The target was SCP2 sterol binding domain containing 1, from Boreoeutheria, possibly a single domain of the protein: MWKRTDHQPKIKAEDGPQVGQFKKLGSAQKPAMPHPLELPESQSFLVFEDISHHIKEAGAQMVKKVNAIFQLDITKDGKTILQRTIDLKNGSGDMYPGSARLPADTVFTIPEPVFMELVLGKINPQKAFLAGKFKVSGKVLLGQKLEKVFKDWAKC

The starting design was a minibinder of 75 residues: MSPEQRAAAARLLSEAAEELRRALARGEDNAAEIRERYRDRIREIVGDNEEIIELFQSGLIAQEKPDEARAALNQ

Predicted complex (target, then binder):
Amino acid sequence: MWKRTDHQPKIKAEDGPQVGQFKKLGSAQKPAMPHPLELPESQSFLVFEDISHHIKEAGAQMVKKVNAIFQLDITKDGKTILQRTIDLKNGSGDMYPGSARLPADTVFTIPEPVFMELVLGKINPQKAFLAGKFKVSGKVLLGQKLEKVFKDWAKC
Amino acid sequence: MSPEQRAAAARLLSEAAEELRRALARGEDNAAEIRERYRDRIREIVGDNEEIIELFQSGLIAQEKPDEARAALNQ
């Protein structure tokens, strides 16, 4: 962003690695393209990949604020298509595929379209939960700390 | 919660958030009174389900002062 700013020789120096990631256009082809997603997918997988990177960079601070383990089961047509655990209780934080290896404080079961609306800030999480748009097991109020994690990620 | 209770609770949250937004925009100092009135109303819908009532209240606080409310909930 700050590099190819105002006028533009743009060609050689964009990086920034990040500009072309979704736009892929600066000059040099962007680093790794997102991997093709297997069945199922796709937008939620990419979101979790980015959140994983964010946690690796800032997890220690997040652990201090959050102090909880979350499991997220993303569904399509009633079937779990993606399962991720966000551990912001132990160590410097981690996110990994599959169910929680230590007891999760809260488990979310969320249809993928609803998940995408939540992370994009298009719907109020409390209203969506009250309306039954996703299921929560465990400590429901801890979901607000998870919302903070997604909001901080989205600001990046 | 029944589908009807869920719909009523979700509509009530939207109604309360709108009232708080307007009160704050007018500079009124009655957010706590508004939250307590809606606490009574959500209790009429969900009964003594204190976890849901607290979730409802936190949803109102988030609309009022997003960053401050989240910090408070972390404590």

The site centered on a helical stretch of the target bearing Q126, K127, F129, L130 and A131, the loop residue G132 just beyond it, and a second helical patch with V140, L141 and Q144. It offered hydrophobic side chains mixed with polar groups, and the binder faced it mainly with helices 1 and 3. All structures were computed, and each effect on binding was a judgment drawn from a structure prediction model's rating of the interface, not a measurement. Each candidate was compared with the baseline, the best design up to that point.

The first candidate swapped R to H at position 6 in helix 1, where the arginine hydrogen-bonded to the backbone of target F129 and L130 and lay against L130 and G132. Predicted affinity decreased sharply, and the swap was dropped. The variant could not be placed reliably on the target. Histidine is shorter than arginine and, in this setting, may have fallen short of those backbone groups.

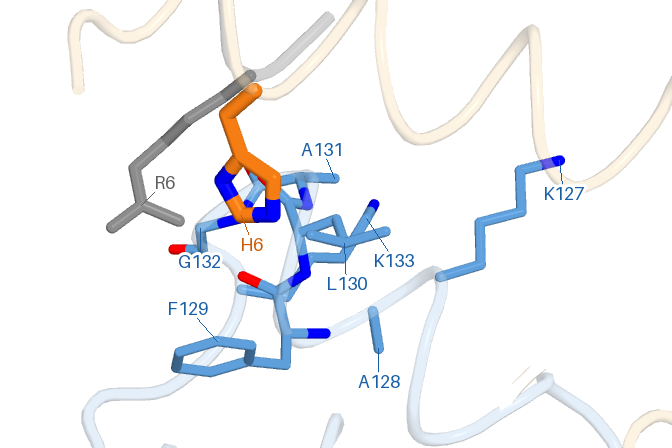
R to H at binder position 6 near target F129, L130 and G132, with the old side chain in gray, the new one in orange and target residues in blue. Each close-up shows one of several predicted models, with close polar atoms joined by dashes; only those that persist from model to model count as bonds in the text.

The second candidate combined L to K at position 55 with S to H at position 58, both in helix 3. L55 had rested on target Q126, F129 and L130, and S58 had hydrogen-bonded to target Q144. The calculation strongly disfavored the pair and gave no dependable pose. Burying a charge against F129 and L130 was a plausible cost, although the histidine could also have contributed.

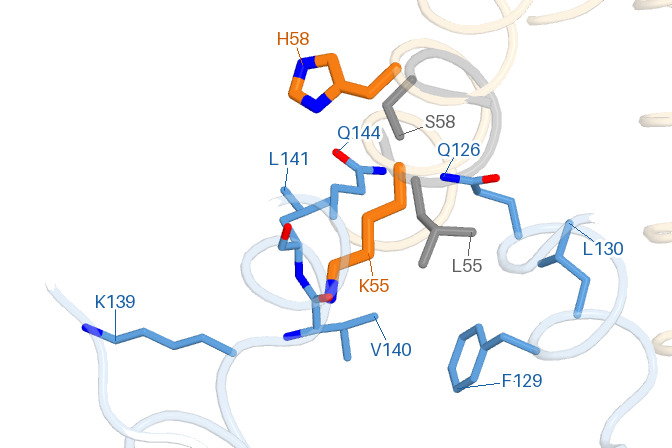
L to K at position 55 and S to H at position 58, overlaid on the earlier pose with target F129, L130 and Q144.

Next came L to A at position 13, a helix 1 residue that touched target Q126 and K127. Predicted affinity fell steeply, and the binder's placement became uncertain. The lone methyl group of alanine probably could not fill the space that leucine had occupied against the aliphatic stems of those side chains.

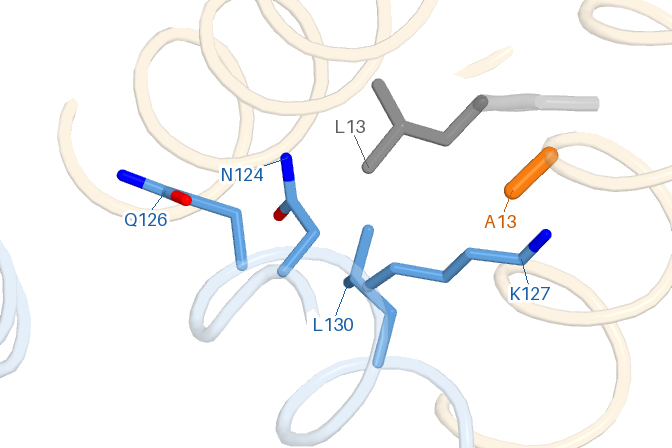
L to A at position 13, beside target Q126, K127 and L130.

Another candidate paired L to G at position 13 with L to F at position 73. The first leucine contacted target Q126 and K127, and the second, in the binder's C-terminal loop, contacted target Q144. This combination was heavily disfavored by the calculation, with no trustworthy pose. Glycine removes the side chain and tends to loosen a helix, which may explain the result, but its effect was not separated from that of F73.

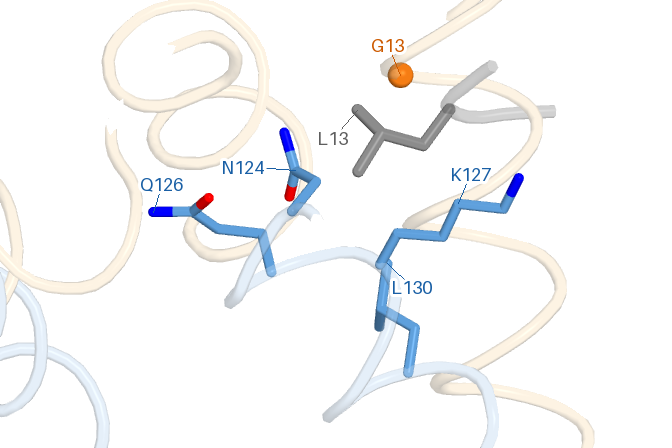
L to G at position 13, overlaid on the earlier pose with target Q126, K127 and L130.

The same leucine facing target Q126 and K127 was then swapped alone, L to I at position 13. A large decrease in predicted affinity followed, and no clear binding arrangement emerged. Because the two residues match in size and are similarly hydrophobic, shape seemed to matter. Isoleucine branches next to the backbone and may have carried too little of its bulk out toward the target.

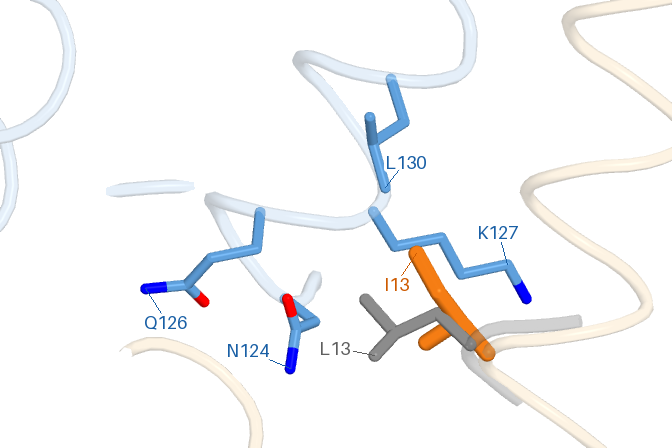
L to I at position 13, superimposed on the earlier pose near target Q126 and K127.

In helix 3, S to Q at position 58 replaced the serine that hydrogen-bonded to target Q144. Predicted affinity decreased, and the pose was too uncertain to assign contacts. Glutamine can also form hydrogen bonds, but its extra length may have fitted poorly where a small hydroxyl side chain already reached its partner.

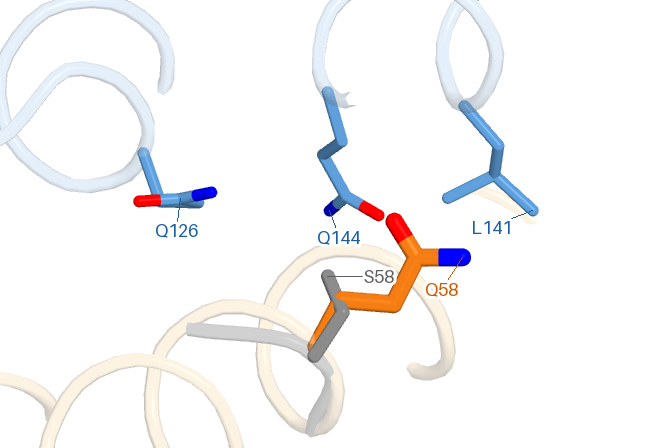
S to Q at position 58, overlaid on the earlier pose with target Q126, L141 and Q144.

With the starting design still the baseline, S to W at position 14 replaced a helix 1 serine that hydrogen-bonded to target K127. The calculation disfavored it by a wide margin and did not settle on a pose. The indole ring probably sacrificed that hydrogen bond while adding bulk at a polar spot.

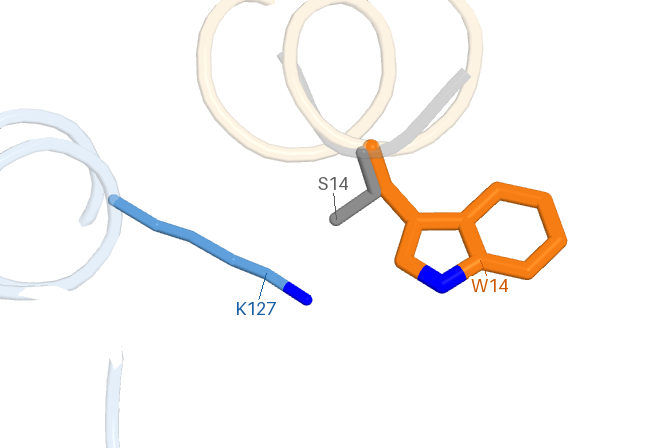
S to W at position 14, superimposed on the earlier pose beside target K127.

The following candidate carried L to F at position 13, where the leucine lay against target Q126 and K127. Predicted affinity increased, and this design became the baseline. F13 touched target N124, K127 and L130, giving up Q126. The larger, flat ring appeared to bridge the lysine stem and the hydrophobic L130. A need for reach would also fit the results with alanine, glycine and isoleucine.

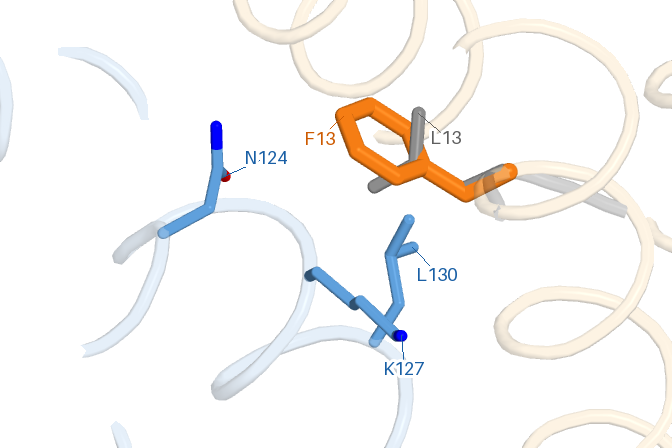
L to F at position 13, with target N124, K127 and L130.

On that background, L to S at position 55 was combined with R to E at position 70. L55 sat against target Q126, F129 and L130, whereas the loop residue R70, near target K151 at the start, no longer made a consistent contact. The pair was disfavored by the calculation and set aside. S55 retained only F129, and E70 found no steady partner. The binder shifted, bringing its A62 against target Q144, while its R6 lost the backbone hydrogen bonds and the packing with target L130. Reduced hydrophobic coverage at position 55 was the likelier cause, though this candidate did not isolate it.

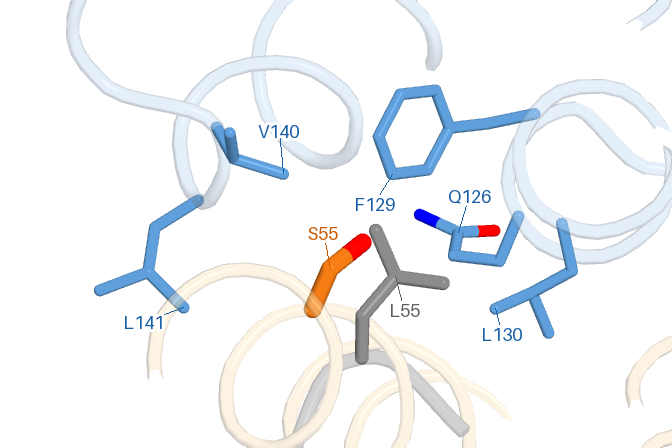
L to S at position 55, among target Q126, F129 and L130.

The swap of S to D at position 14 altered the residue hydrogen-bonded to target K127. The calculation favored it, and D14 joined F13 in the baseline. The aspartate lay against K127 and formed a salt bridge with it. As the pose adjusted, the backbone of binder G59 gained a hydrogen bond to target N124, and binder F13 lost contact with target L130. A short acidic side chain presumably complemented the lysine better than neutral serine or bulky tryptophan.

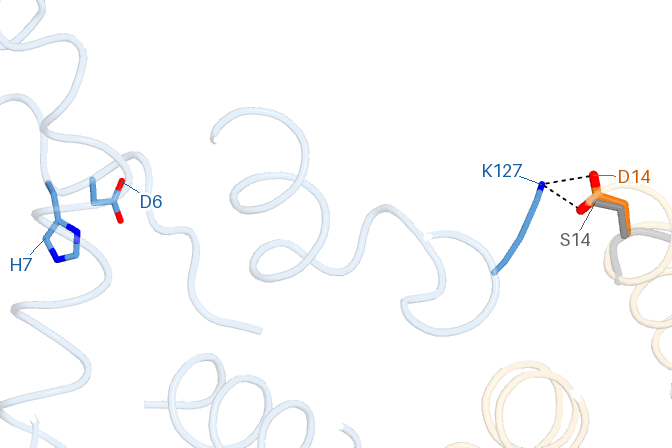
S to D at position 14, with target K127 and the target's own D6 and H7.

R to E at position 70 was then tested alone, at a loop residue with no persistent target contact. Predicted affinity was essentially unchanged, so R70 stayed. The pose moved, and E70 only grazed target K151. Although the charges were complementary, the contact was probably too peripheral to matter. This also supported the inference that S55 had been the liability in the earlier pair.

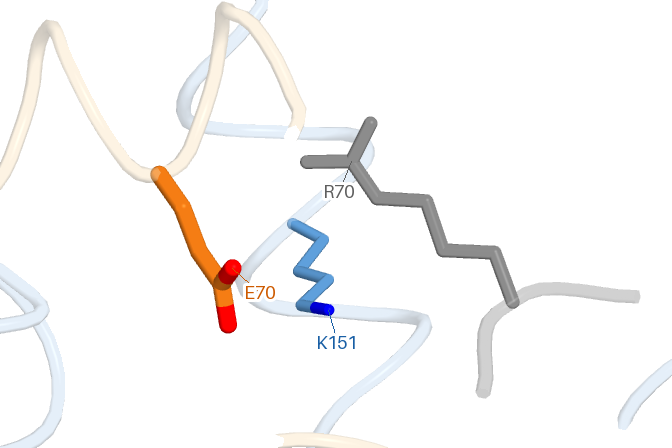
R to E at position 70, near target K151.

The next candidate joined R to H at position 6 with L to P at position 73. R6 hydrogen-bonded to the backbone of target F129 and L130 and touched L130, A131 and G132, while L73 by now had no stable contact. Predicted affinity rose, and both swaps were carried forward. H6 kept the arginine's contacts and added a hydrogen bond to the backbone of target G132, whereas P73 had no steady partner. In the shifted pose, binder F13 traded target N124 for L130, and binder E51 gained a hydrogen bond to the backbone of target L141. The same histidine had been strongly disfavored in the starting design, so its fit apparently depended on context, perhaps F13, D14 or the proline. Neither swap could be credited alone.

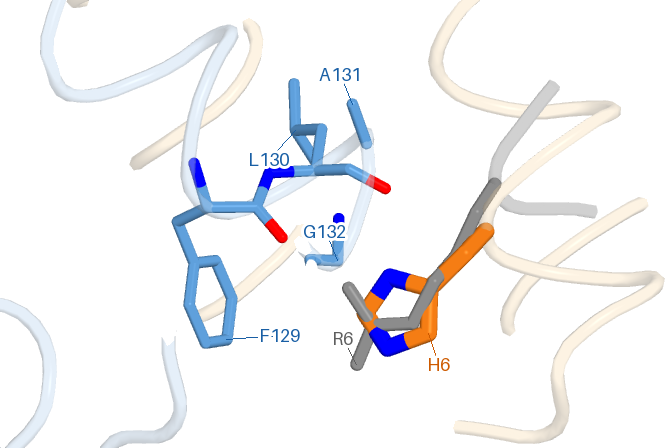
R to H at position 6, with target F129, L130, A131 and G132.

A to F at position 72 changed a loop alanine that made no regular contact with the target. The calculation showed no real preference, and the baseline stood. Despite a change in pose, F72 also lacked a steady contact, suggesting that the added ring had no useful surface to cover.

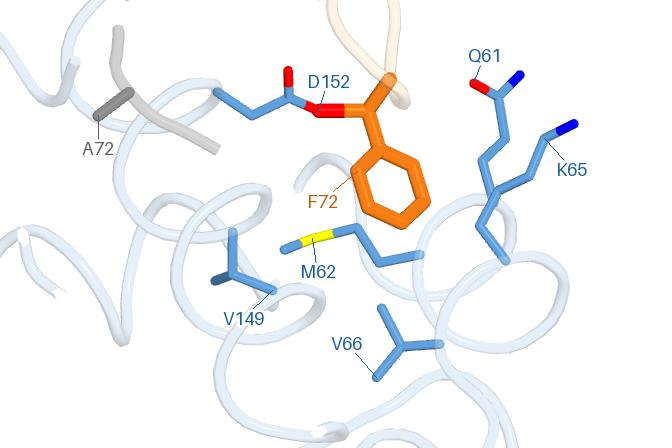
A to F at position 72, with target M62, K65, V66 and V149.

G to D at position 59 was tested together with P to L at position 73. The backbone of G59, in helix 3, hydrogen-bonded to target N124, and P73 had no consistent partner. Predicted affinity dropped markedly, leaving no reliable pose. A charged side chain may have obstructed the close approach that glycine allowed. Alternatively, H6 may have depended on the proline, since both candidates combining H6 with L73 fared poorly.

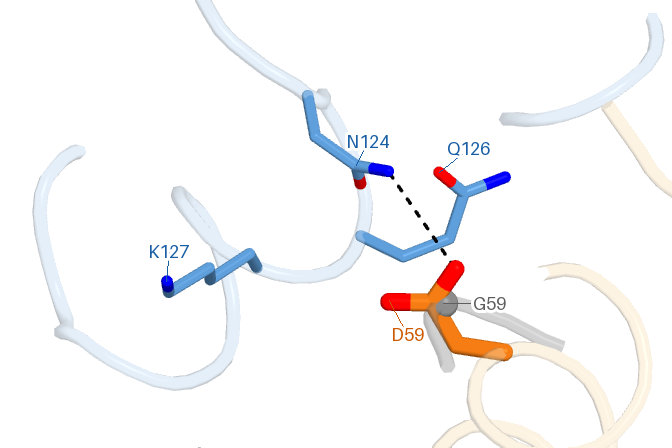
G to D at position 59, near target N124, Q126 and K127.

Another pair comprised D to L at position 14 and L to K at position 55. D14 formed the salt bridge with target K127, and L55 covered target Q126, F129 and L130. The candidate was strongly disfavored by the calculation and could not be positioned with confidence. Either mismatch could have been responsible, as one swap removed the lysine's charge partner and the other put a charge on a largely hydrophobic patch.

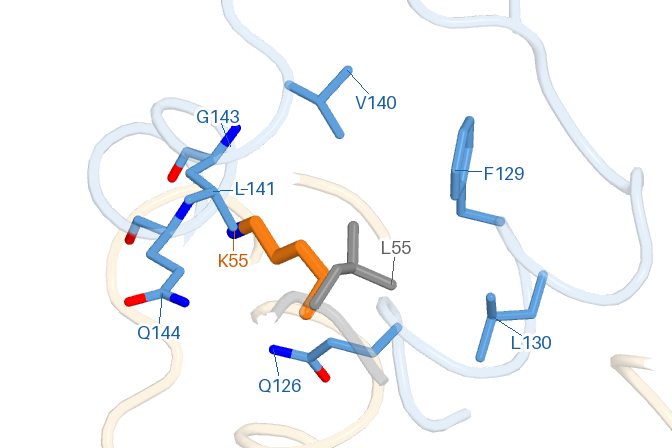
L to K at position 55, overlaid on the earlier pose with target Q126, F129 and L130.

The swap of E to F at position 54 concerned a helix 3 glutamate resting on target L141. Predicted affinity stayed about level, and E54 was retained. F54 also touched L141, and a shift brought binder L55 against that residue while binder E51 lost its hydrogen bond to the L141 backbone. The added packing and the lost bond may have offset each other.

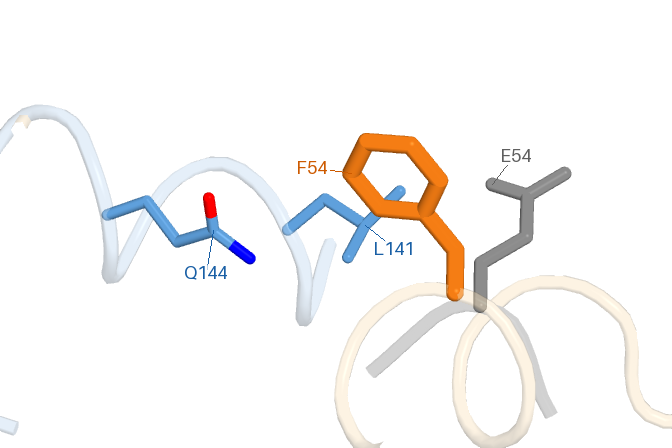
E to F at position 54, beside target L141 and Q144.

E to W at position 51 was combined with P to R at position 73. E51, in helix 3, lay against target V140 and L141 and hydrogen-bonded to their backbone, whereas P73 had no lasting contact. The result was a large loss of predicted affinity. W51 touched target F129 and V140 without those hydrogen bonds, and R73 engaged nothing consistently. In the altered pose, binder H6 lost its bond to the backbone of target F129, and binder I52 lost contact with the same residue. Tryptophan probably could not replace a carboxylate that accepted bonds from backbone amides, though removing the proline may also have counted.

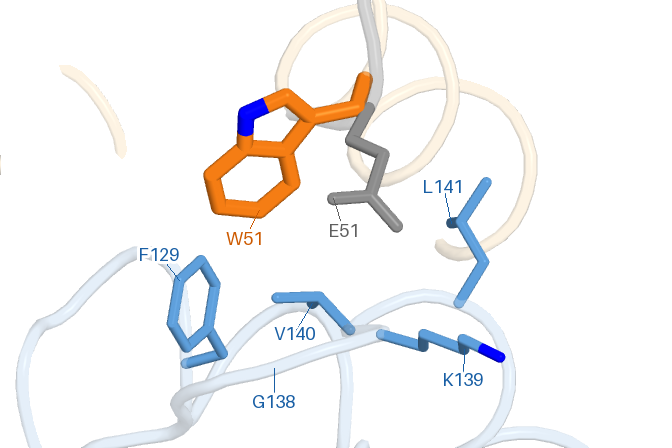
E to W at position 51, with target F129, V140 and L141.

A further candidate carried I to M at position 52 and A to Q at position 72. I52, in helix 3, leaned on target F129, and A72 had no stable contact. The calculation rated it about equal to the baseline, and neither swap was kept. M52 still touched F129, and Q72 gained no steady partner. Binder H6 lost its hydrogen bond to the F129 backbone, and both H6 and F13 lost packing with target L130. The contacts did not explain why these losses cost so little.

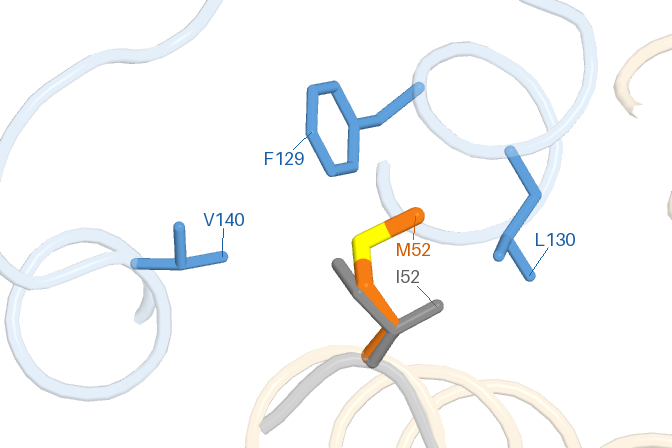
I to M at position 52, near target F129, L130 and V140.

The best design overall carried R to H at position 6, L to F at position 13, S to D at position 14 and L to P at position 73. Its predicted affinity was far higher than that of the start, and its interface was modelled with confidence. Its sequence was: MSPEQHAAAARLFDEAAEELRRALARGEDNAAEIRERYRDRIREIVGDNEEIIELFQSGLIAQEKPDEARAAPNQ

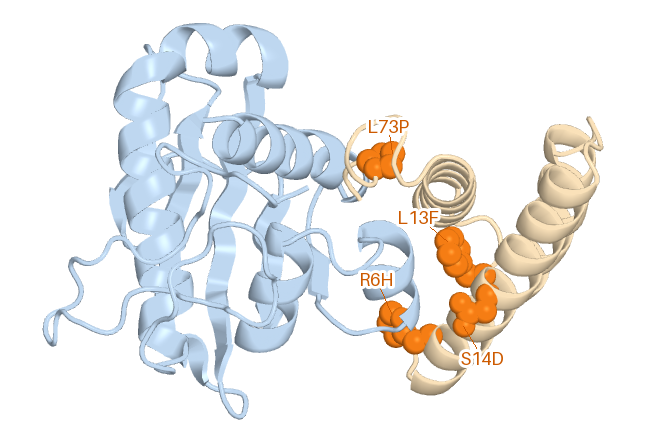
The whole final complex, with the target in pale blue, the binder in pale orange and the side chains that differ from the start as orange spheres.

Taken together, the predictions favored a binder that covered target F129 and L130 with hydrophobic side chains and matched the polar groups around them. On helix 1, this meant an aromatic ring at position 13, a short acid at position 14 for target K127, and a hydrogen-bond donor at position 6 for the target backbone around F129 to G132. Histidine was favored there only in the company of F13, D14 and P73. Binder A9 and A10 lay against target L130 and A131, respectively.

On helix 3, the favored arrangement had leucine at position 55, a hydrophobic residue at position 52, glutamate at position 51 for the backbone of target V140 and L141, and the small S58 and G59 facing target Q144 and N124. Binder F56 on target L130 and binder Q63 at target N124 completed the modelled interface but were never varied. The predictions argued against small or beta-branched residues at position 13, tryptophan at 14 and glutamine at 58. On the weaker evidence of paired swaps, they also argued against leucine at 14, a bulky ring at 51, polar or charged residues at 55, aspartate at 59 and removing P73 once H6 was present. The swaps tested at positions 54, 70 and 72 offered no clear predicted gain.